# Tuning a minibinder against a PadR-like regulator

The target, a PadR-like family transcriptional regulator from Bacillota: MKSPQLLKGVIEGAILKIISQKSTYGYEIYQILMQYGFKDFSEGSLYPLLVRLETKQYIRSEKKESPLGPDRKYYYLTSFGEEQLESFTGSWQNLVSSMDALWGGIDDECL

The starting minibinder, 63 residues long: EDYYYSEDFTLEELSRAAEDMVANYAGEAKKDPELAERFRRIARRLFPPEIARRAIRRFERLL

In silico complex, binder last:
């Protein structure tokens, strides 16, 4: 089952979270998303999203030289991006709490 | 029903994304023909034809 609307609502927050953990580059971000089970996310959609996040000034980029290959773009959160990630984190936690309460009230009657 | 962000992206965003994609794939693709073919397939699917052709040509020069 594909759920593109659900993914669209969370994927930018997930990308910001990954970048907040360490400086990283596009191919590595994609690998981390796959590792955490974002299987329906298209690899080709990542790069336009990164451009958009940079245009919104949530992230910035810096080229780092590689002696053995082409320079890679590494991404970092800006202070504005950190604020957006914090806002997303709060919203996500509230949503999870609401959904857990709904499922628990319907599916699990421990009492 | 295929969910790609391409319909929501401007031509400027797609052009910059294609350049970044080339840079991020080229080094890895030198060692991996399957990754190189995956880049070509994604580029043709995601980008308008002119942007895709330009990206693929630059990618081939870096191989």
């Amino acid at each position: 089952m594909k759920s593109p609307q659900l993914l669209k609502g969370v994927i930018e927050g997930a990308i910001l979270k990954i970048i907040s953990q360490k400086s990283t580059y596009g191919y590595e971000i994609y690998q981390i998303l796959m590792q955490y089970g974002f299987k329906d996310f298209s690899e080709g959609s990542l790069y336009p999203l990164l451009v958009r996040l940079e245009t919104k000034q949530y992230i910035r980029s810096e080229k780092k030289e590689s002696p053995l290959g082409p320079d890679r773009k590494y991404y970092y959160l800006t202070s504005f991006g950190e604020e957006q990630l914090e806002s997303f984190t709060g919203s996500w936690q509230n949503l999870v709490s609401s959904m857990d309460a709904l499922w628990g009230g319907i599916d699990d009657e421990c009492l | 029903e295929d969910y790609y962000y391409s319909e929501d992206f401007t031509l400027e965003e797609l052009s910059r994304a294609a350049e970044d994609m080339v840079a991020n794939y080229a080094g890895e693709a030198k060692k991996d023909p399957e990754l190189a073919e995956r880049f070509r397939r994604i580029a043709r699917r995601l980008f308008p034809p002119e942007i895709a052709r330009r990206a693929i040509r630059r990618f081939e020069r870096l191989l």

The site centres on a target helix carrying E43, G44, Y47, P48, V51 and R52, with G26, Y27 and the strand residues R72 and K73 nearby. The binder covers it with helices 1 and 2, while its N-terminal loop reaches toward target P4 and K8.

All structures and binding effects here come from computation, not experiment. Each variant is compared with its parent, the best design so far.

1. Q: Does predicted binding go down after D2E? A: No, it stays level. D2, in the binder's N-terminal loop, has no lasting contact with the target. The longer glutamate reaches target S42, but brings no evident gain, so the parent stays.

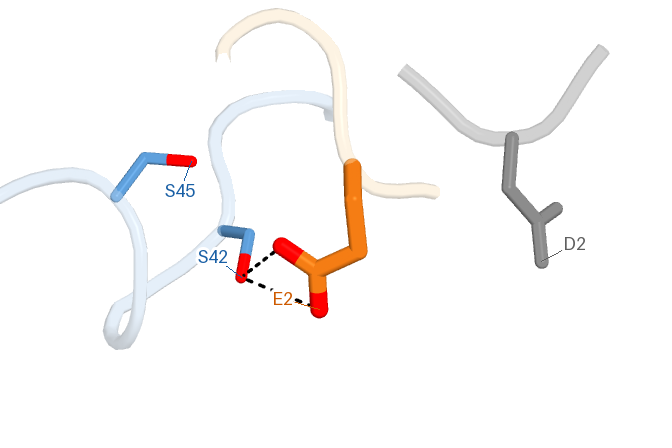
D2E near target S42 and S45, with the parent overlaid on the new pose (old side chain gray, new one orange, target residues blue). These views use one predicted model apiece and draw its polar contacts as dashes; the text counts only contacts that most of the models share.

2. Q: True or false: D20Y is predicted to outperform the parent. A: False, it should underperform. On binder helix 1, D20 lies against target Y47 and forms a salt bridge with K73. Tyrosine removes the charge and adds bulk, either of which might hurt, though the variant cannot be placed reliably enough to tell. D20 stays.

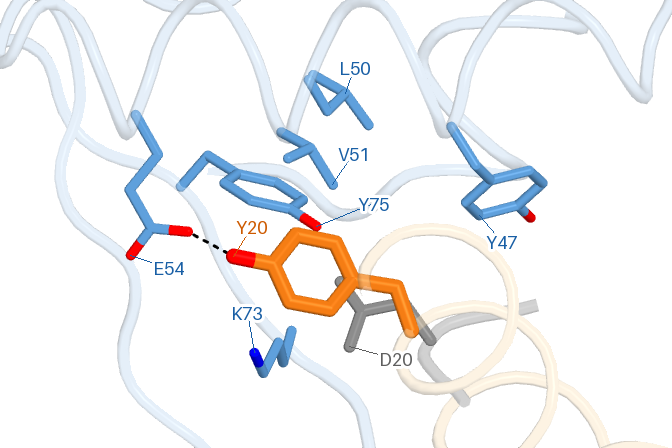
D20Y among target Y47, V51, E54 and K73.

3. Q: Might G27S be expected to bind more poorly? A: No; binding should be similar. Binder G27, on helix 1, has no stable partner, while serine hydrogen-bonds to target R72. That bond may merely replace one to water, and the change is not kept.

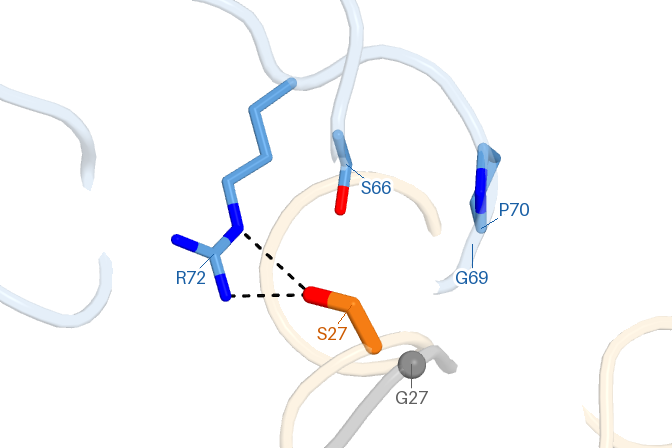
G27S beside target P70 and R72.

4. Q: Is Y3K predicted to bind worse? A: No, about equally. The binder's loop tyrosine rests against target P4 and K8, and lysine gives up both contacts. They appear dispensable here, and the parent stands.

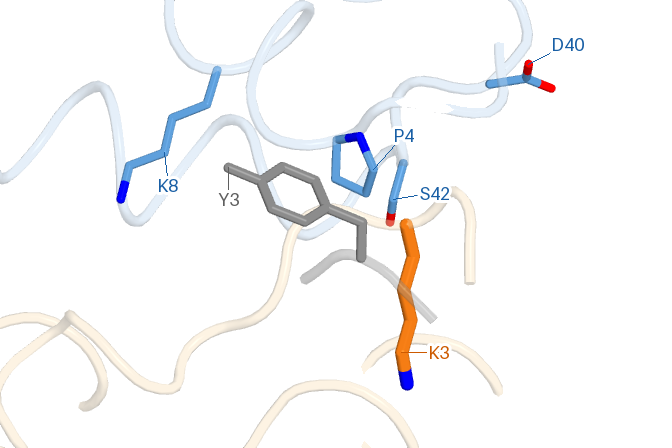
Y3K with target P4, K8, D40 and S42.

5. Q: Do D8Q and F9P together sacrifice predicted binding strength? A: No, it is preserved. In the binder loop, D8's backbone hydrogen bond to target R52 fades to a glancing contact. Proline keeps F9's contact with target P48 but loses R52. Binder Y4 may compensate, as it now meets target P4 and L7 and bonds to the D40 backbone. Neither change is kept.

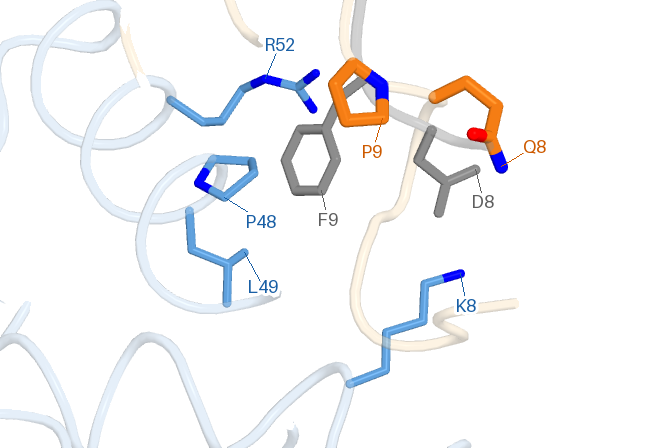
D8Q and F9P near target P48, L49 and R52.

6. Q: After Y4N, does modelled binding drop? A: No, it holds level. The smaller asparagine loses the loop tyrosine's contact with target S42, which suggests that this contact is worth little. The parent is unchanged.

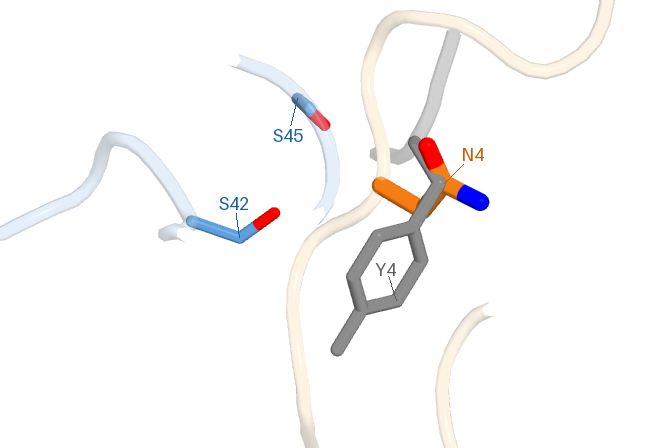
Y4N beside target S42 and S45.

7. Q: True or false: L46Y is expected to bind better than the parent. A: True, it should. On binder helix 2, leucine touches target G44 and P48, whereas tyrosine covers S42 and G44. Glycine leaves the target's backbone exposed, which may suit a flat ring. Binder Y3 also gains contact with target F41. L46Y is carried forward.

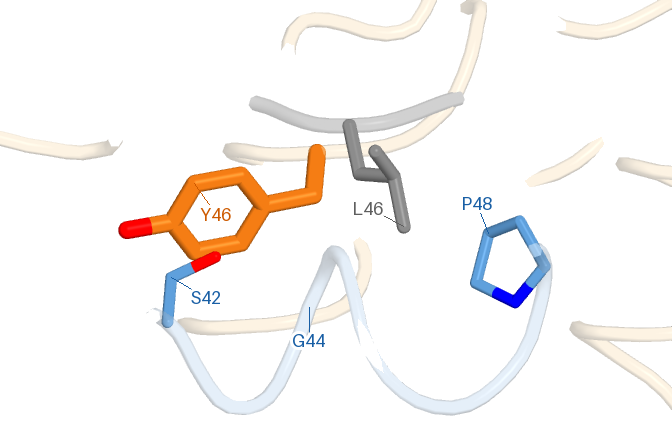
L46Y with target S42, G44 and P48.

8. Q: Might F9M with N24L bind more poorly? A: Yes, far poorer binding is expected. In the parent, loop residue F9 sits against target P48, L49 and R52, while N24 on helix 1 touches target Y47 and hydrogen-bonds to the G26 backbone. Methionine lacks the ring, and a leucine side chain cannot make that bond. With two changes and no trustworthy pose, the blame cannot be assigned. Both are dropped.

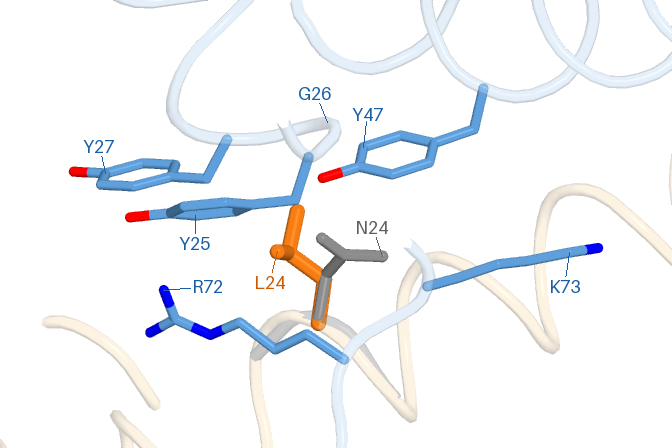
N24L overlaid on the parent's pose, near target G26, Y27 and Y47.

9. Q: Is the variant with Y3F and Y4W predicted to bind worse? A: No, about the same. In this parent, both loop tyrosines touch target K8 and I11. Binder Y3 also reaches target L7 and F41, and Y4 reaches target S45 and L49. Neither replacement holds a contact, so the contacts don't explain the tie. The tyrosines stay.

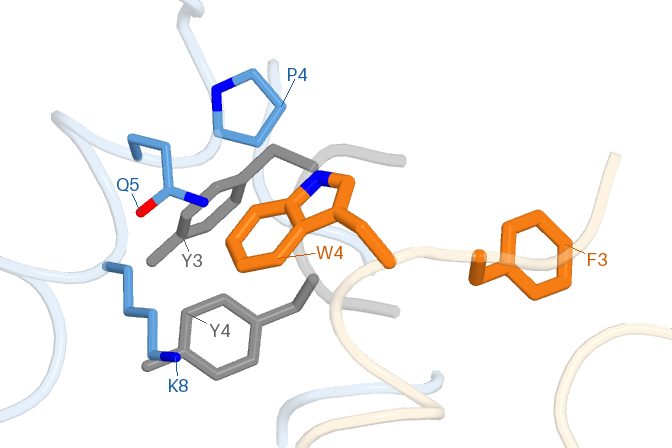
Y3F and Y4W near target P4, Q5 and K8, with the parent overlaid on the new pose.

10. Q: Does I42V sacrifice binding strength? A: Yes, predicted strength falls. Both side chains reach from binder helix 2 to target E43, but valine is one carbon smaller and may fill the space less snugly. Binder Y4 also loses contact with target S45, so the cause is uncertain. I42 stays.

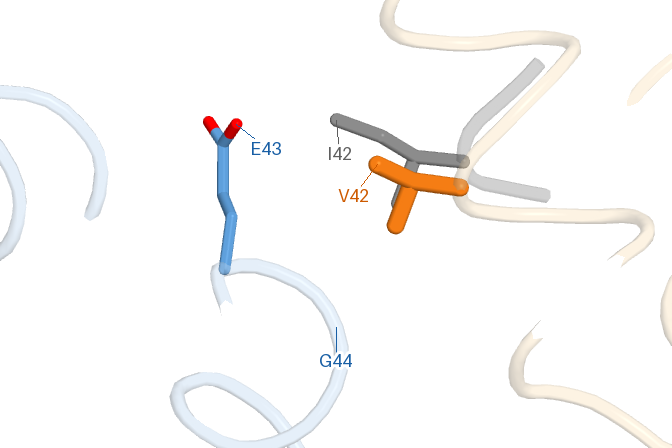
I42V beside target E43 and G44.

11. Q: Does computed binding go down after the binder change Y25D? A: No, it stays level. This helix 1 tyrosine touches target Y27 and Y47 and hydrogen-bonds to E43. Aspartate bonds to target Y47 instead, but puts a negative charge near E43. The contacts alone would suggest a loss, leaving the tie unexplained. The parent stands.

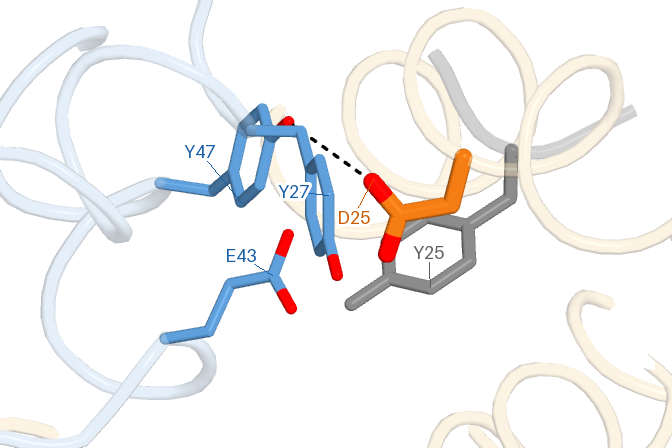
Binder Y25D with target Y27, E43 and Y47.

12. Q: True or false: Y3V would outperform the parent. A: False, the two are predicted to tie. Valine keeps target L7 but trades K8, I11 and F41 for P4 and D40, with a backbone-to-backbone hydrogen bond to D40. Binder Y4 slips off target S45. The loop seems to have several comparable arrangements, and Y3 stays.

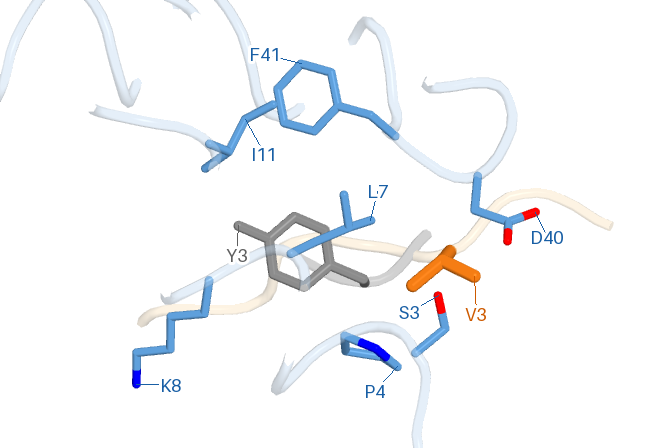
Y3V among target P4, L7, D40 and F41.

13. Q: Might E1D with A17G be expected to bind more poorly? A: No; it should bind far better. At the binder's N-terminus, E1 sits near the like-charged target D40, whereas D1 forms a salt bridge with target K2. On helix 1, A17 presses on target Y47 and P48, while glycine only grazes them and V51. Relieved repulsion or a better-seated helix could explain the gain, but neither change is tested alone. Other contacts shift too, with binder Y46 leaving target S42 and hydrogen-bonding to S45. Both changes are carried forward.

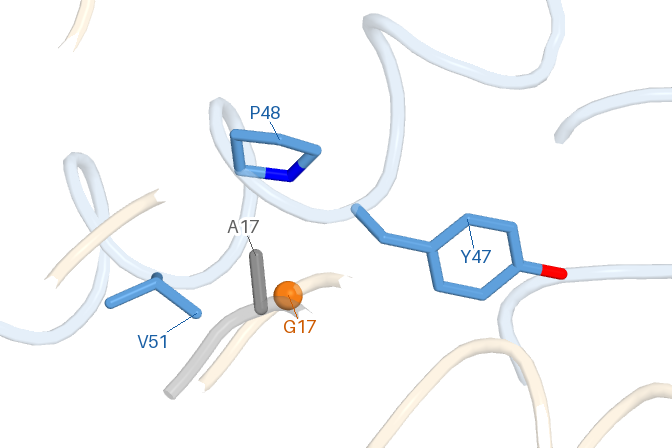
A17G facing target Y47, P48 and V51.

14. Q: Is N24D going to bind worse? A: No, it is predicted to bind far better. Binder N24 touches target Y25 and Y47 and bonds to the G26 backbone. Aspartate hydrogen-bonds to the backbones of both G26 and Y27, as well as to Y47, and its own backbone bonds to target R72. A carboxylate accepts hydrogen bonds through both oxygens, which probably suits this cluster of donors. Along helix 1, binder D20 and Y25 gain contact with target Y47, and M21 with target E43, although binder Y3 loses some packing. This variant becomes the parent.

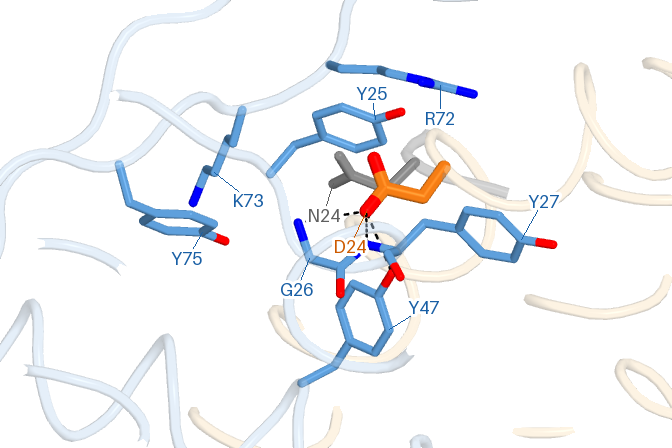
N24D with target G26, Y27, Y47 and R72.

15. Q: Does F9Y sacrifice modelled binding strength? A: No, strength is preserved. Either ring in the binder loop lies against target S45, P48, L49 and R52. The added hydroxyl bonds to the S45 backbone, perhaps only repaying the cost of shedding water. F9 stays.

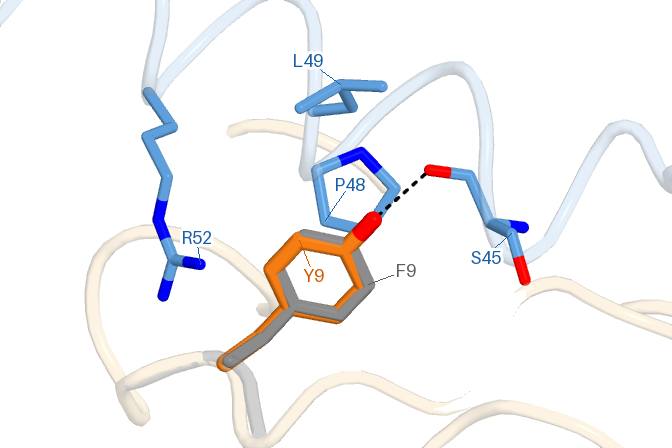
F9Y against target S45, P48, L49 and R52.

16. Q: After D24S, does predicted binding go down? A: Yes, it does. Serine retains the hydrogen bonds to target Y47 and the Y27 backbone, but those to G26 and R72 disappear. Binder D20 and M21 also lose contact with target Y47 and E43, respectively. A short, neutral hydroxyl seems to do only part of the carboxylate's job, so D24 stays.

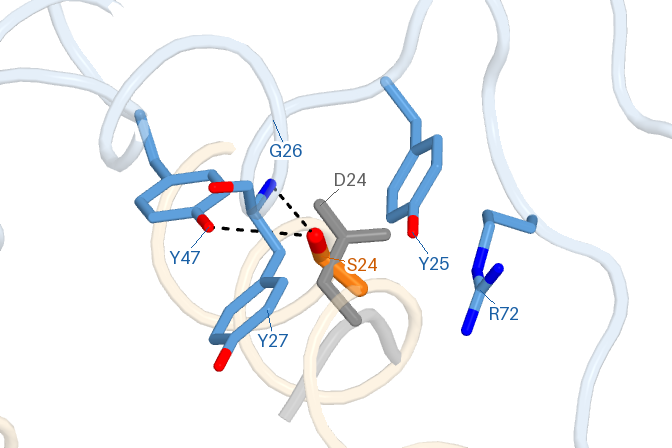
D24S near target G26, Y27, Y47 and R72.

17. Q: True or false: D24A would outperform the parent. A: False, it is predicted to do far worse. Alanine still touches target Y47 but makes none of aspartate's hydrogen bonds. Taken with asparagine and serine, this suggests that the position rewards a complete polar network. The change is dropped.

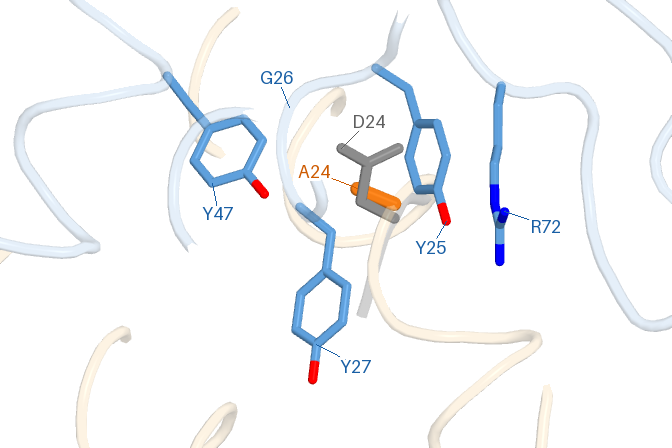
D24A near target G26, Y27, Y47 and R72.

18. Q: Might F47D bind more poorly? A: Yes, poorer binding is expected. Binder F47, in the loop after helix 2, covers target G44 and P48. Aspartate makes no lasting contact, probably because a small, charged group is a poor match for this nonpolar patch. A new salt bridge from binder D8 to target K8 does not make up the difference, and F47 stays.

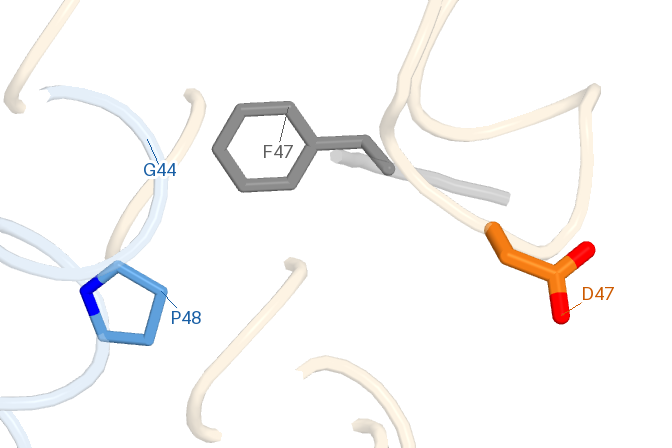
Binder F47D beside target G44 and P48.

The best design overall is variant 14, which carries E1D, A17G, N24D and L46Y. It is predicted to bind far better than the start, with a confidently modelled interface.

Its sequence: DDYYYSEDFTLEELSRGAEDMVADYAGEAKKDPELAERFRRIARRYFPPEIARRAIRRFERLL

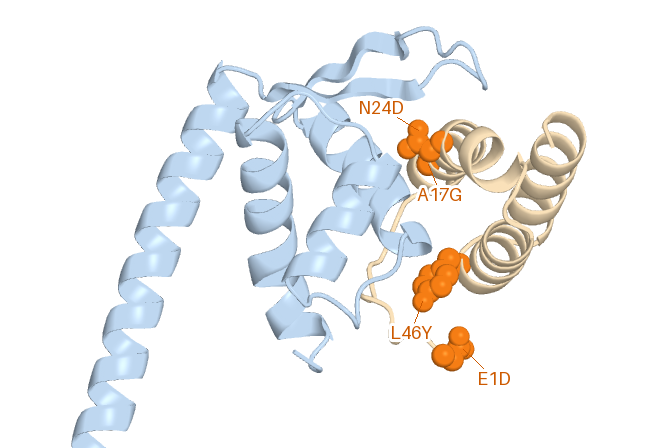
The final complex, with the target pale blue, the binder pale orange and side chains that differ from the start as orange spheres.

So what does this target want? The predictions most clearly favor aspartate at binder position 24, bonding to target Y47 and the G26 and Y27 backbones. They also favor aspartate at 20 opposite target K73, isoleucine over valine at 42 against target E43, and aromatic rings at 46 and 47 around target G44. Aspartate at 1 and glycine at 17 are favored as a pair, with their separate shares unknown.

Binder positions 2 to 4, 8, 25 and 27 tolerate the changes tried, as does 9 with tyrosine, or with proline alongside D8Q. Extra hydrogen bonds at these positions bring no predicted gain. The changes to avoid, according to the predictions, are a bulky neutral ring at 20, a smaller side chain at 42, a carboxylate in place of the ring at 47 and, above all, a side chain at 24 that cannot hydrogen-bond.